Q: The target is a Burkholderiaceae transposase, or possibly one domain of it: MFRFDEGLKVYLHRDPVDFRMGINGLSILVEQAMRLNPMTSALFVFGNRRRDRIKILGWGGNGFWLLLKRLEADRFVWPNGGDTITLTAEQLHWLLDGIDLAVIQKHPQRYYARMS

The starting design is a 64-residue minibinder: EFEDLEDLKSLLSFALNGKVSKMEFYEKDGETYARIELEGSDKIWIARIDNQPYSFEVEVKEKR

Backbone model:
């Protein structure tokens, strides 16, 4: 039984990953490169070089599952940080929904904090 | 497998950010698909399911 609760850890691998890798390759990457236990109550999030696909690896207690989602936008904004960063469940849902914050229009003037 | 079905429902509910209210499986061109409805939504989602030994992979998109 998968558990998606408030204590769920979400780890994002910042560097792009070869999306020919399946469950076995990604679980080894989690253990060896990310230095984390892939068989735990956590999600591990990967992006391809083009930033238009997301893979999420999870442990279900008796096996792994792998979710692939293609974003409708050209690409998504990948969070800044080190090699592995943590997300909240809400931040992960934002990425999964393909929300493109670049389409949120801002005022043409960027002086609102500095000049006004 | 029954355990895989409950895991699939949980995964889809999380991925689509909603409780799955209906899920219907069908086969097309040798691939397994599911038509998914969520509670409180009129959107239809299609998942292609690649069921492998000891795991499964899922690709989801909204049906227009």
């Amino acid at each position: 039984m998968f558990r998606f609760d408030e204590g769920l850890k979400v780890y994002l691998h910042r560097d792009p990953v070869d999306f020919r890798m399946g469950i076995n390759g990604l679980s080894i990457l989690v253990e060896q490169a990310m230095r984390l236990n892939p068989m735990t109550s956590a999600l591990f999030v990967f992006g391809n070089r083009r930033r238009d696909r997301i893979k999420i690896l999870g442990w279900g207690g008796n096996g792994f599952w792998l979710l692939l989602k293609r974003l409708e936008a050209d690409r998504f904004v990948w969070p800044n940080g080190g090699d592995t960063i943590t997300l909240t469940a809400e931040q992960l849902h934002w990425l999964l929904d393909g929300i493109d914050l670049a389409v949120i229009q801002k005022h043409p003037q960027r002086y609102y904090a500095r000049m006004s | 497998e029954f355990e895989d079905l409950e895991d699939l429902k949980s995964l889809l509910s999380f991925a689509l950010n909603g409780k799955v209210s209906k899920m219907e499986f069908y086969e097309k061109d040798g691939e397994t698909y599911a038509r998914i409805e969520l509670e409180g939504s009129d959107k239809i989602w299609i998942a292609r399911i690649d069921n492998q030994p000891y795991s499964f992979e899922v690709e989801v998109k909204e049906k227009r």

How does it sit on the target?

A: All structures and binding outcomes here are computed, not measured. The binder's fourth strand pairs with a target strand, F56 and V58 making backbone hydrogen bonds along target L66 and L68. From the binder's first helix, L11 rests against target W65 and L67, while F14 nestles among target F4, L43, L92 and H93.

Q: Each round builds on the best design so far, the parent sequence. Suppose it takes on L11Y+F14S. Would that be an upgrade?

A: No, a predicted downgrade. The variant has no reliable placement on the target. Enlarging one hydrophobic helix residue while making the other small and polar may spoil the fit, but their effects cannot be separated.

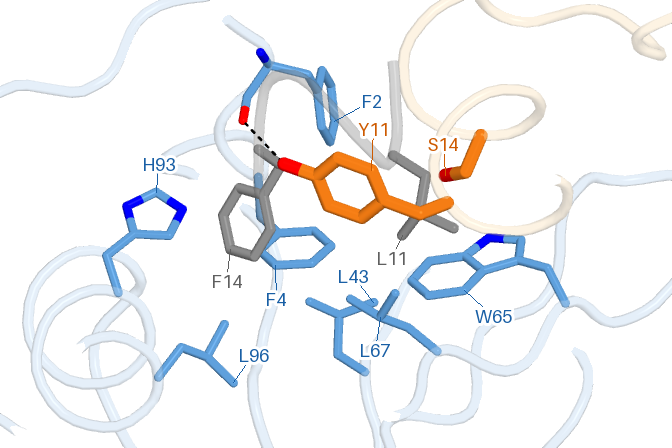
L11Y+F14S is shown near target F4, W65, L67 and H93, with old side chains gray, new ones orange and target residues blue. Dashes in these pictures mark polar contacts in a single prediction; the description keeps to bonds found in a majority of the models.

Q: How would binding shift with E3T?

A: It is predicted to stay about level. Binder E3, in a loop, hydrogen-bonds to target N62, whereas threonine makes no lasting contact. That bond seems dispensable.

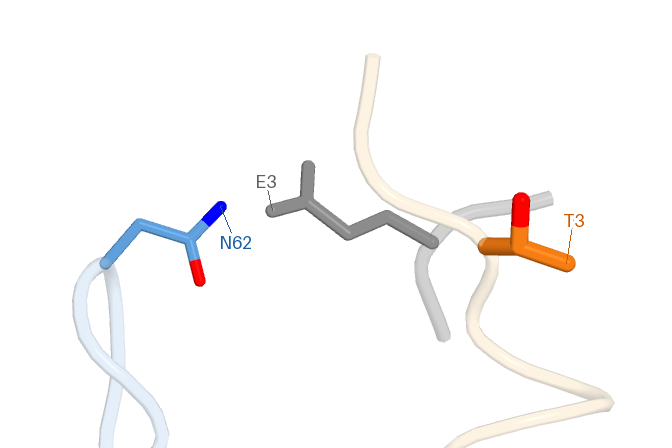
E3T is shown beside target N62.

Q: Would F14P be preferred over the parent sequence?

A: No, the parent is predicted to bind better. Proline removes the ring that meets target F4, L43, L92 and H93, and no clear binding mode emerges. It may also distort the helix.

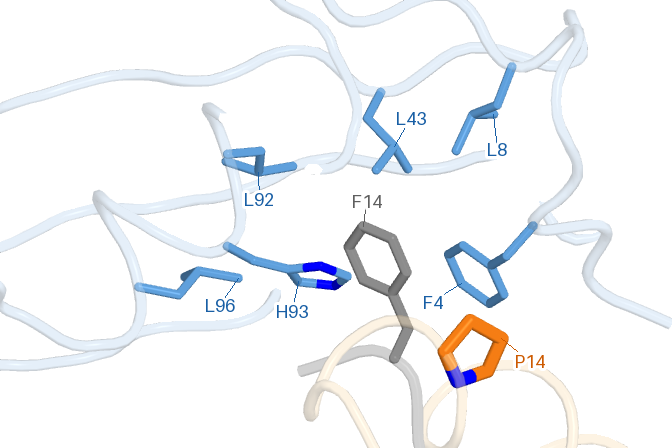
F14P is overlaid on the parent's pose near target F4, L43, L92 and H93.

Q: Is D7E an upgrade?

A: No, a sideways move in the predictions. Both acidic side chains reach from the helix to target F2, so the extra length apparently adds little.

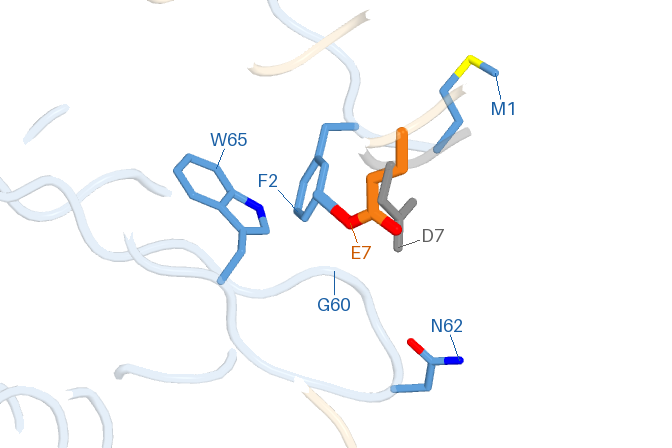
D7E is shown near target M1, F2 and W65.

Q: Suppose F14M is swapped in. Would that help?

A: No, it is a computed downgrade, with an uncertain docking position. Methionine is hydrophobic, but its flexible chain may fill the space between target F4, L43 and L92 less well than a flat ring.

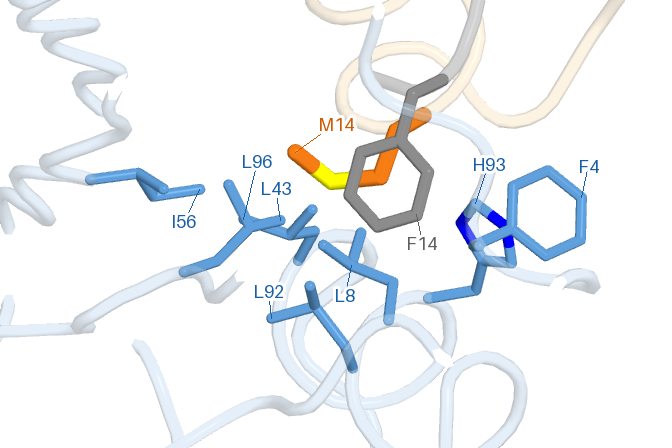
F14M is shown among target F4, L43, L92 and H93.

Q: How would binding respond to V58A?

A: It is expected to weaken, and the variant cannot be placed with confidence. Alanine could in principle keep valine's backbone bonds to target L66 and L68, so the cost may lie in covering target L67 less fully or suiting a strand less well.

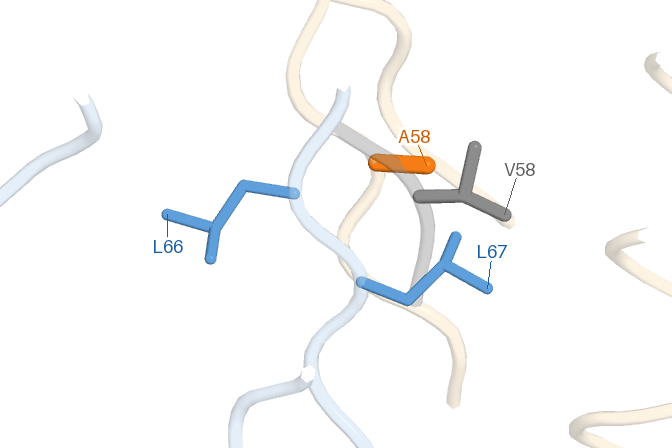
V58A is shown beside target L66 and L67.

Q: Would D7G be preferred over the parent sequence?

A: No, neither is predicted to bind better. Glycine gives up the contact with target F2, while binder F14 picks up target A89 and binder N17 hydrogen-bonds to target H93. Either these compensate or the aspartate contributes little.

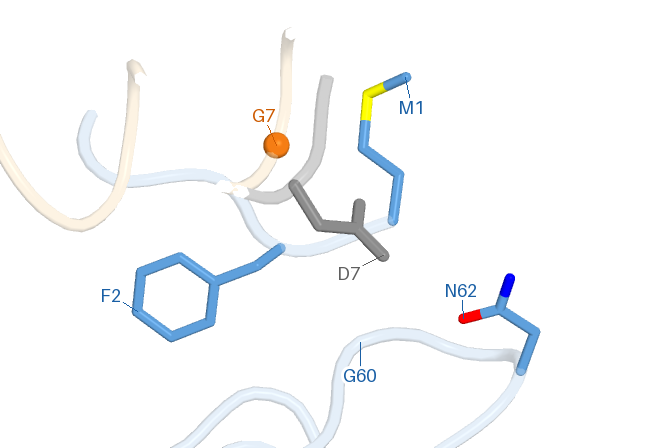
D7G is shown near target M1, F2 and N62.

Q: Is K61W an upgrade?

A: Yes, a predicted upgrade, and it enters the parent sequence. This lysine on the fourth strand has no stable partner, but tryptophan lies against target R70. Binder W45 also meets target K69, and binder V60 gains a backbone bond to target R70, though binder V58 loses its packing with target L67. A broad ring plausibly suits arginine better than another positive charge does.

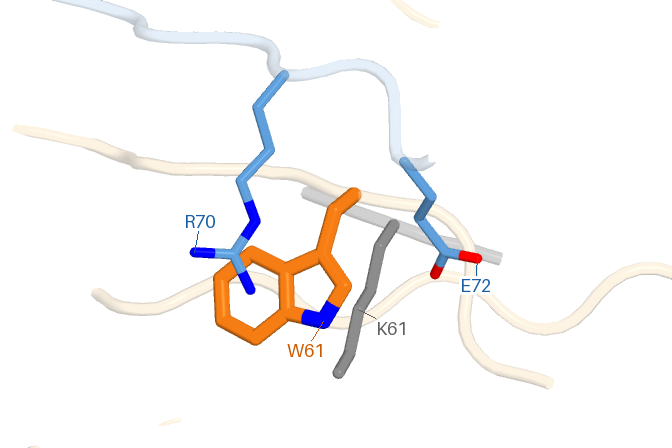
K61W is shown beside target R70 and E72.

Q: Suppose L12D+E57Q comes next. Would binding improve?

A: No, the predicted downgrade is large, with no dependable bound arrangement. In the parent, binder E57 touches target I23 and L66, while binder L12 has no regular target contact. A charge replacing that leucine might destabilize the binder's helix packing, but either substitution could be responsible.

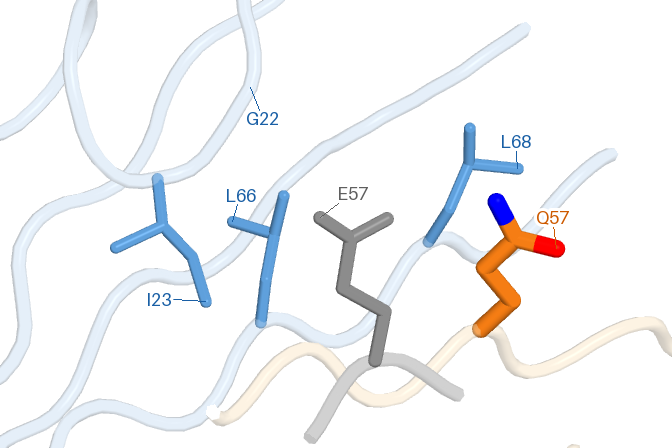
E57Q is overlaid on the parent's pose near target I23, L66 and L68.

Q: How would binding shift with E57L+V60D?

A: It is predicted to weaken sharply, and the placement becomes uncertain. Binder V60 makes backbone bonds to target L68 and R70 and leans on K69. Aspartate is a poor strand former and may disrupt that pairing, though the leucine replacing E57 near target I23 and L66 could also contribute.

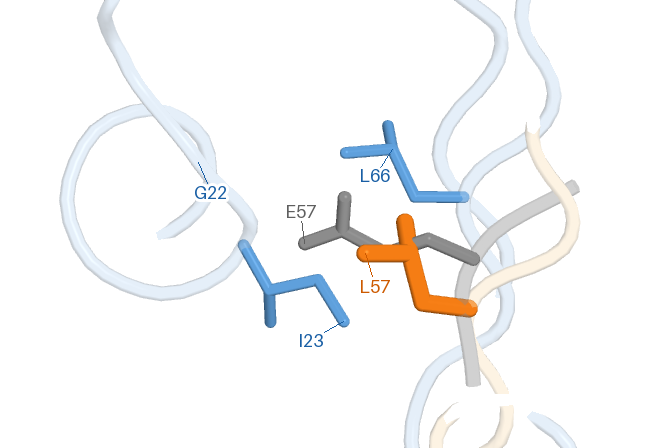
E57L is shown near target G22, I23 and L66.

Q: Would L11R be preferred for engaging the target?

A: No, the parent sequence has better computed binding. Arginine keeps target W65 and reaches F2, but loses L67. New contacts from binder F14 to target F2 and binder N17 to target D97 do not make up the difference. A charge probably sits poorly on this hydrophobic patch.

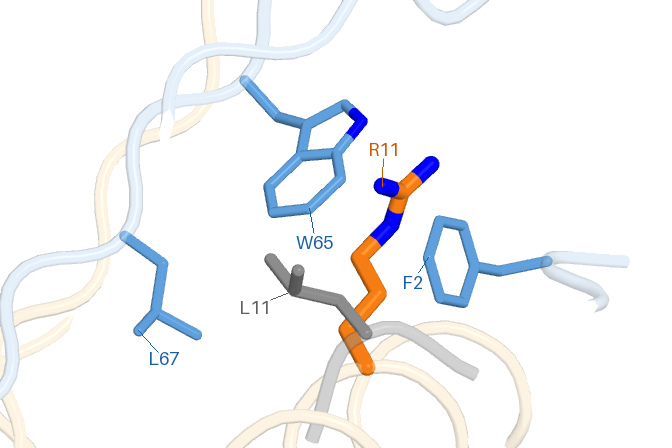
L11R is shown among target F2, W65 and L67.

Q: Is F56L+R64Q an upgrade?

A: Yes, a large predicted upgrade, and both substitutions carry forward. Like phenylalanine, leucine rests on target W65 and makes backbone bonds to target F64 and L66. At the binder's tail, glutamine touches target E72, where arginine had no consistent contact. Leucine may fit more comfortably, or the tail may help; neither is tested alone.

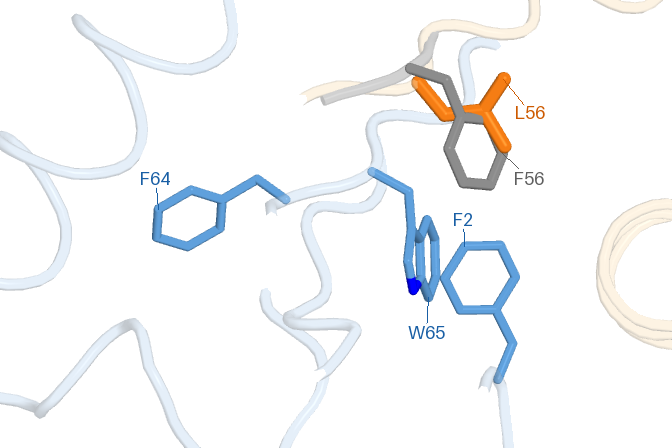
F56L is shown beside target F2, F64 and W65.

Q: Suppose that position then takes L56V. Would that be an upgrade?

A: No, a steep downgrade is predicted. Valine keeps the same backbone bonds and the contact with target W65. Binder L11 gains target F4, and binder F14 loses target L8. These small changes do not explain the drop, though valine's shorter, branched shape may fit less well.

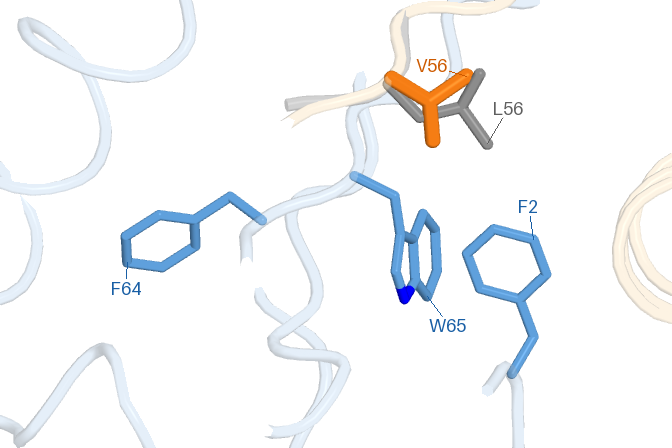
L56V is shown beside target F2, F64 and W65.

Q: How would binding shift with L11I?

A: It is not expected to shift, so leucine stays. Isoleucine retains target W65 and L67 and adds F2, while binder V60 gains target L67. Either aliphatic side chain seems to suit this patch.

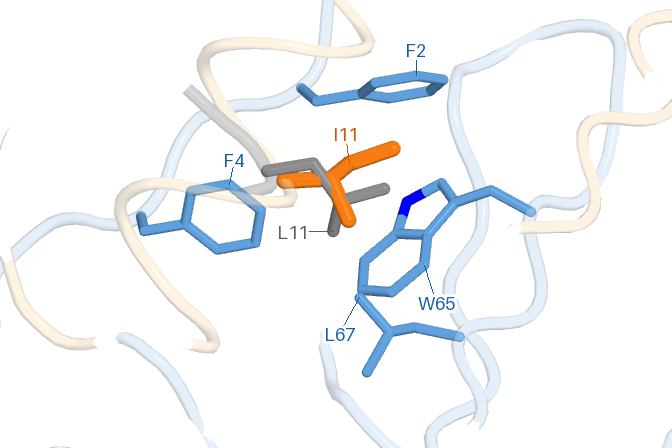
L11I is shown among target F2, F4, W65 and L67.

Q: Would D7Y+L16V be preferred over the parent sequence?

A: No, neither has a predicted edge. In this parent, binder D7 touches target M1 and F2 and hydrogen-bonds to the M1 backbone. Tyrosine keeps both neighbors but bonds to and lies against target W65 instead. Binder position 16 only grazes target K69 either way. Meanwhile, binder F14 trades target L8 and L43 for F2, I56 and L67, and binder L11 loses target L67. Gains and losses may cancel.

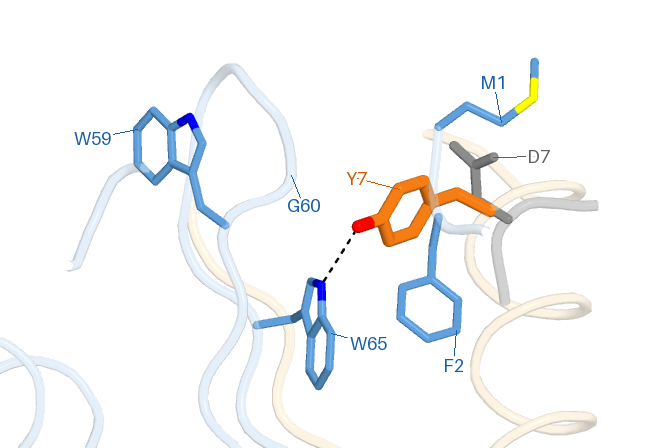
D7Y is shown near target M1, F2 and W65.

Q: Is E3A an upgrade?

A: Yes, a computed upgrade, and it joins the parent sequence. The glutamate has no persistent contact by now, whereas alanine meets target F2. The binder's own F2 gains target G60 and N62, although binder Y54 loses a backbone bond to target F64. A small nonpolar residue may let this loop settle closer.

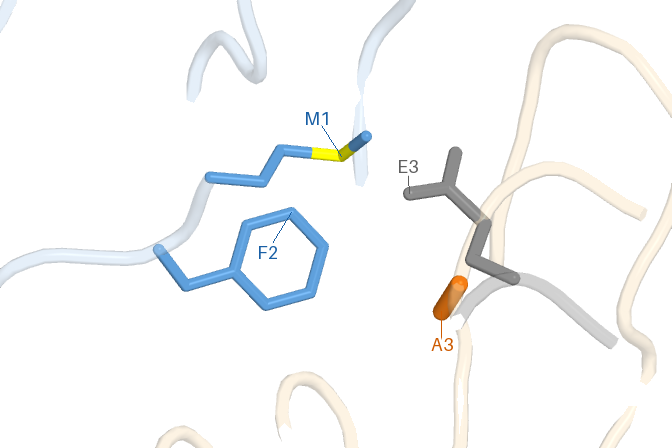
E3A is shown beside target M1 and F2.

Q: Suppose F14D+E62W is swapped in. Would that improve binding?

A: No, it is predicted to be more of a wash, so the parent stays. Aspartate loses target L8, L43 and L92, but keeps F4 and H93 and adds a hydrogen bond to the F4 backbone. On the binder's strand, W62 rests against target E72, which glutamate only brushed.

Elsewhere, binder L11 and N17 gain hydrogen bonds to the backbones of target F2 and H93, and binder L16 settles on target K69. Binder D7 loses its packing with target M1, as does binder Q64 with target E72. The new contacts may offset losing the phenyl ring, but neither substitution is isolated.

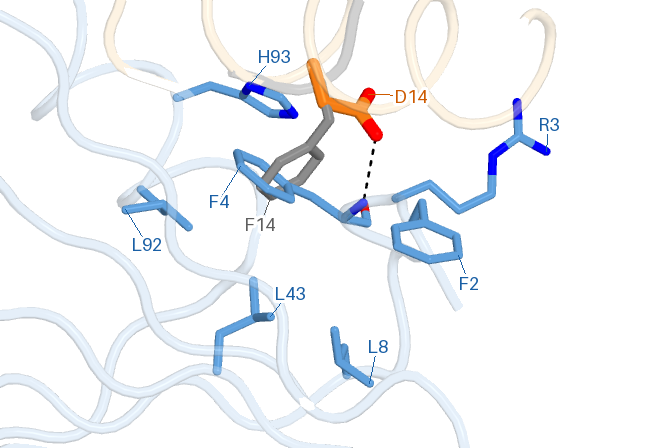
F14D is shown among target F4, L8, L43, L92 and H93.

Q: Which design ranks best overall?

A: The one carrying E3A+F56L+K61W+R64Q, which has a confidently modelled interface and far better predicted binding than the start: EFADLEDLKSLLSFALNGKVSKMEFYEKDGETYARIELEGSDKIWIARIDNQPYSLEVEVWEKQ

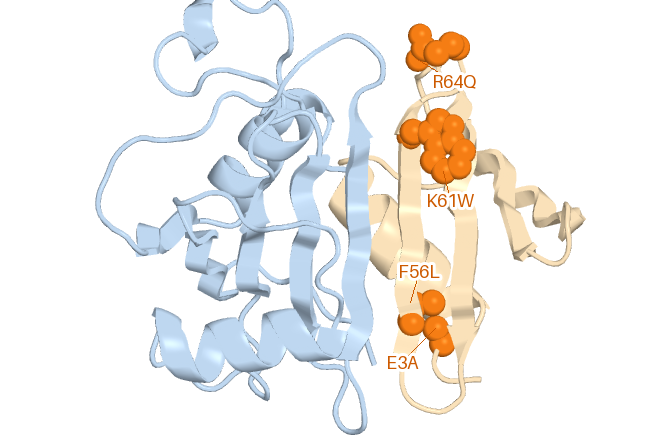
The final complex is shown with the target pale blue, the binder pale orange and side chains that differ from the start as orange spheres.

Q: What does this target want from a binder?

A: The predictions favor a strand whose positions 56, 58 and 60 pair with the target backbone from F64 to R70. They prefer leucine to valine at 56, valine to alanine at 58, and tryptophan to lysine at 61, against target R70. L56 improves on phenylalanine in combination with Q64, so those two share the credit.

On the binder's helix, they favor leucine or isoleucine at 11, over target W65 and L67. At 14, phenylalanine beats methionine and proline among target F4, L43 and L92, although aspartate holds level when paired with W62. Alanine suits binder position 3, beside target F2, while position 7 tolerates varied side chains.

The predictions argue against arginine at binder position 11, and against the pairs L11Y+F14S, L12D+E57Q and E57L+V60D, each of which replaces at least one hydrophobic residue with a polar or charged one.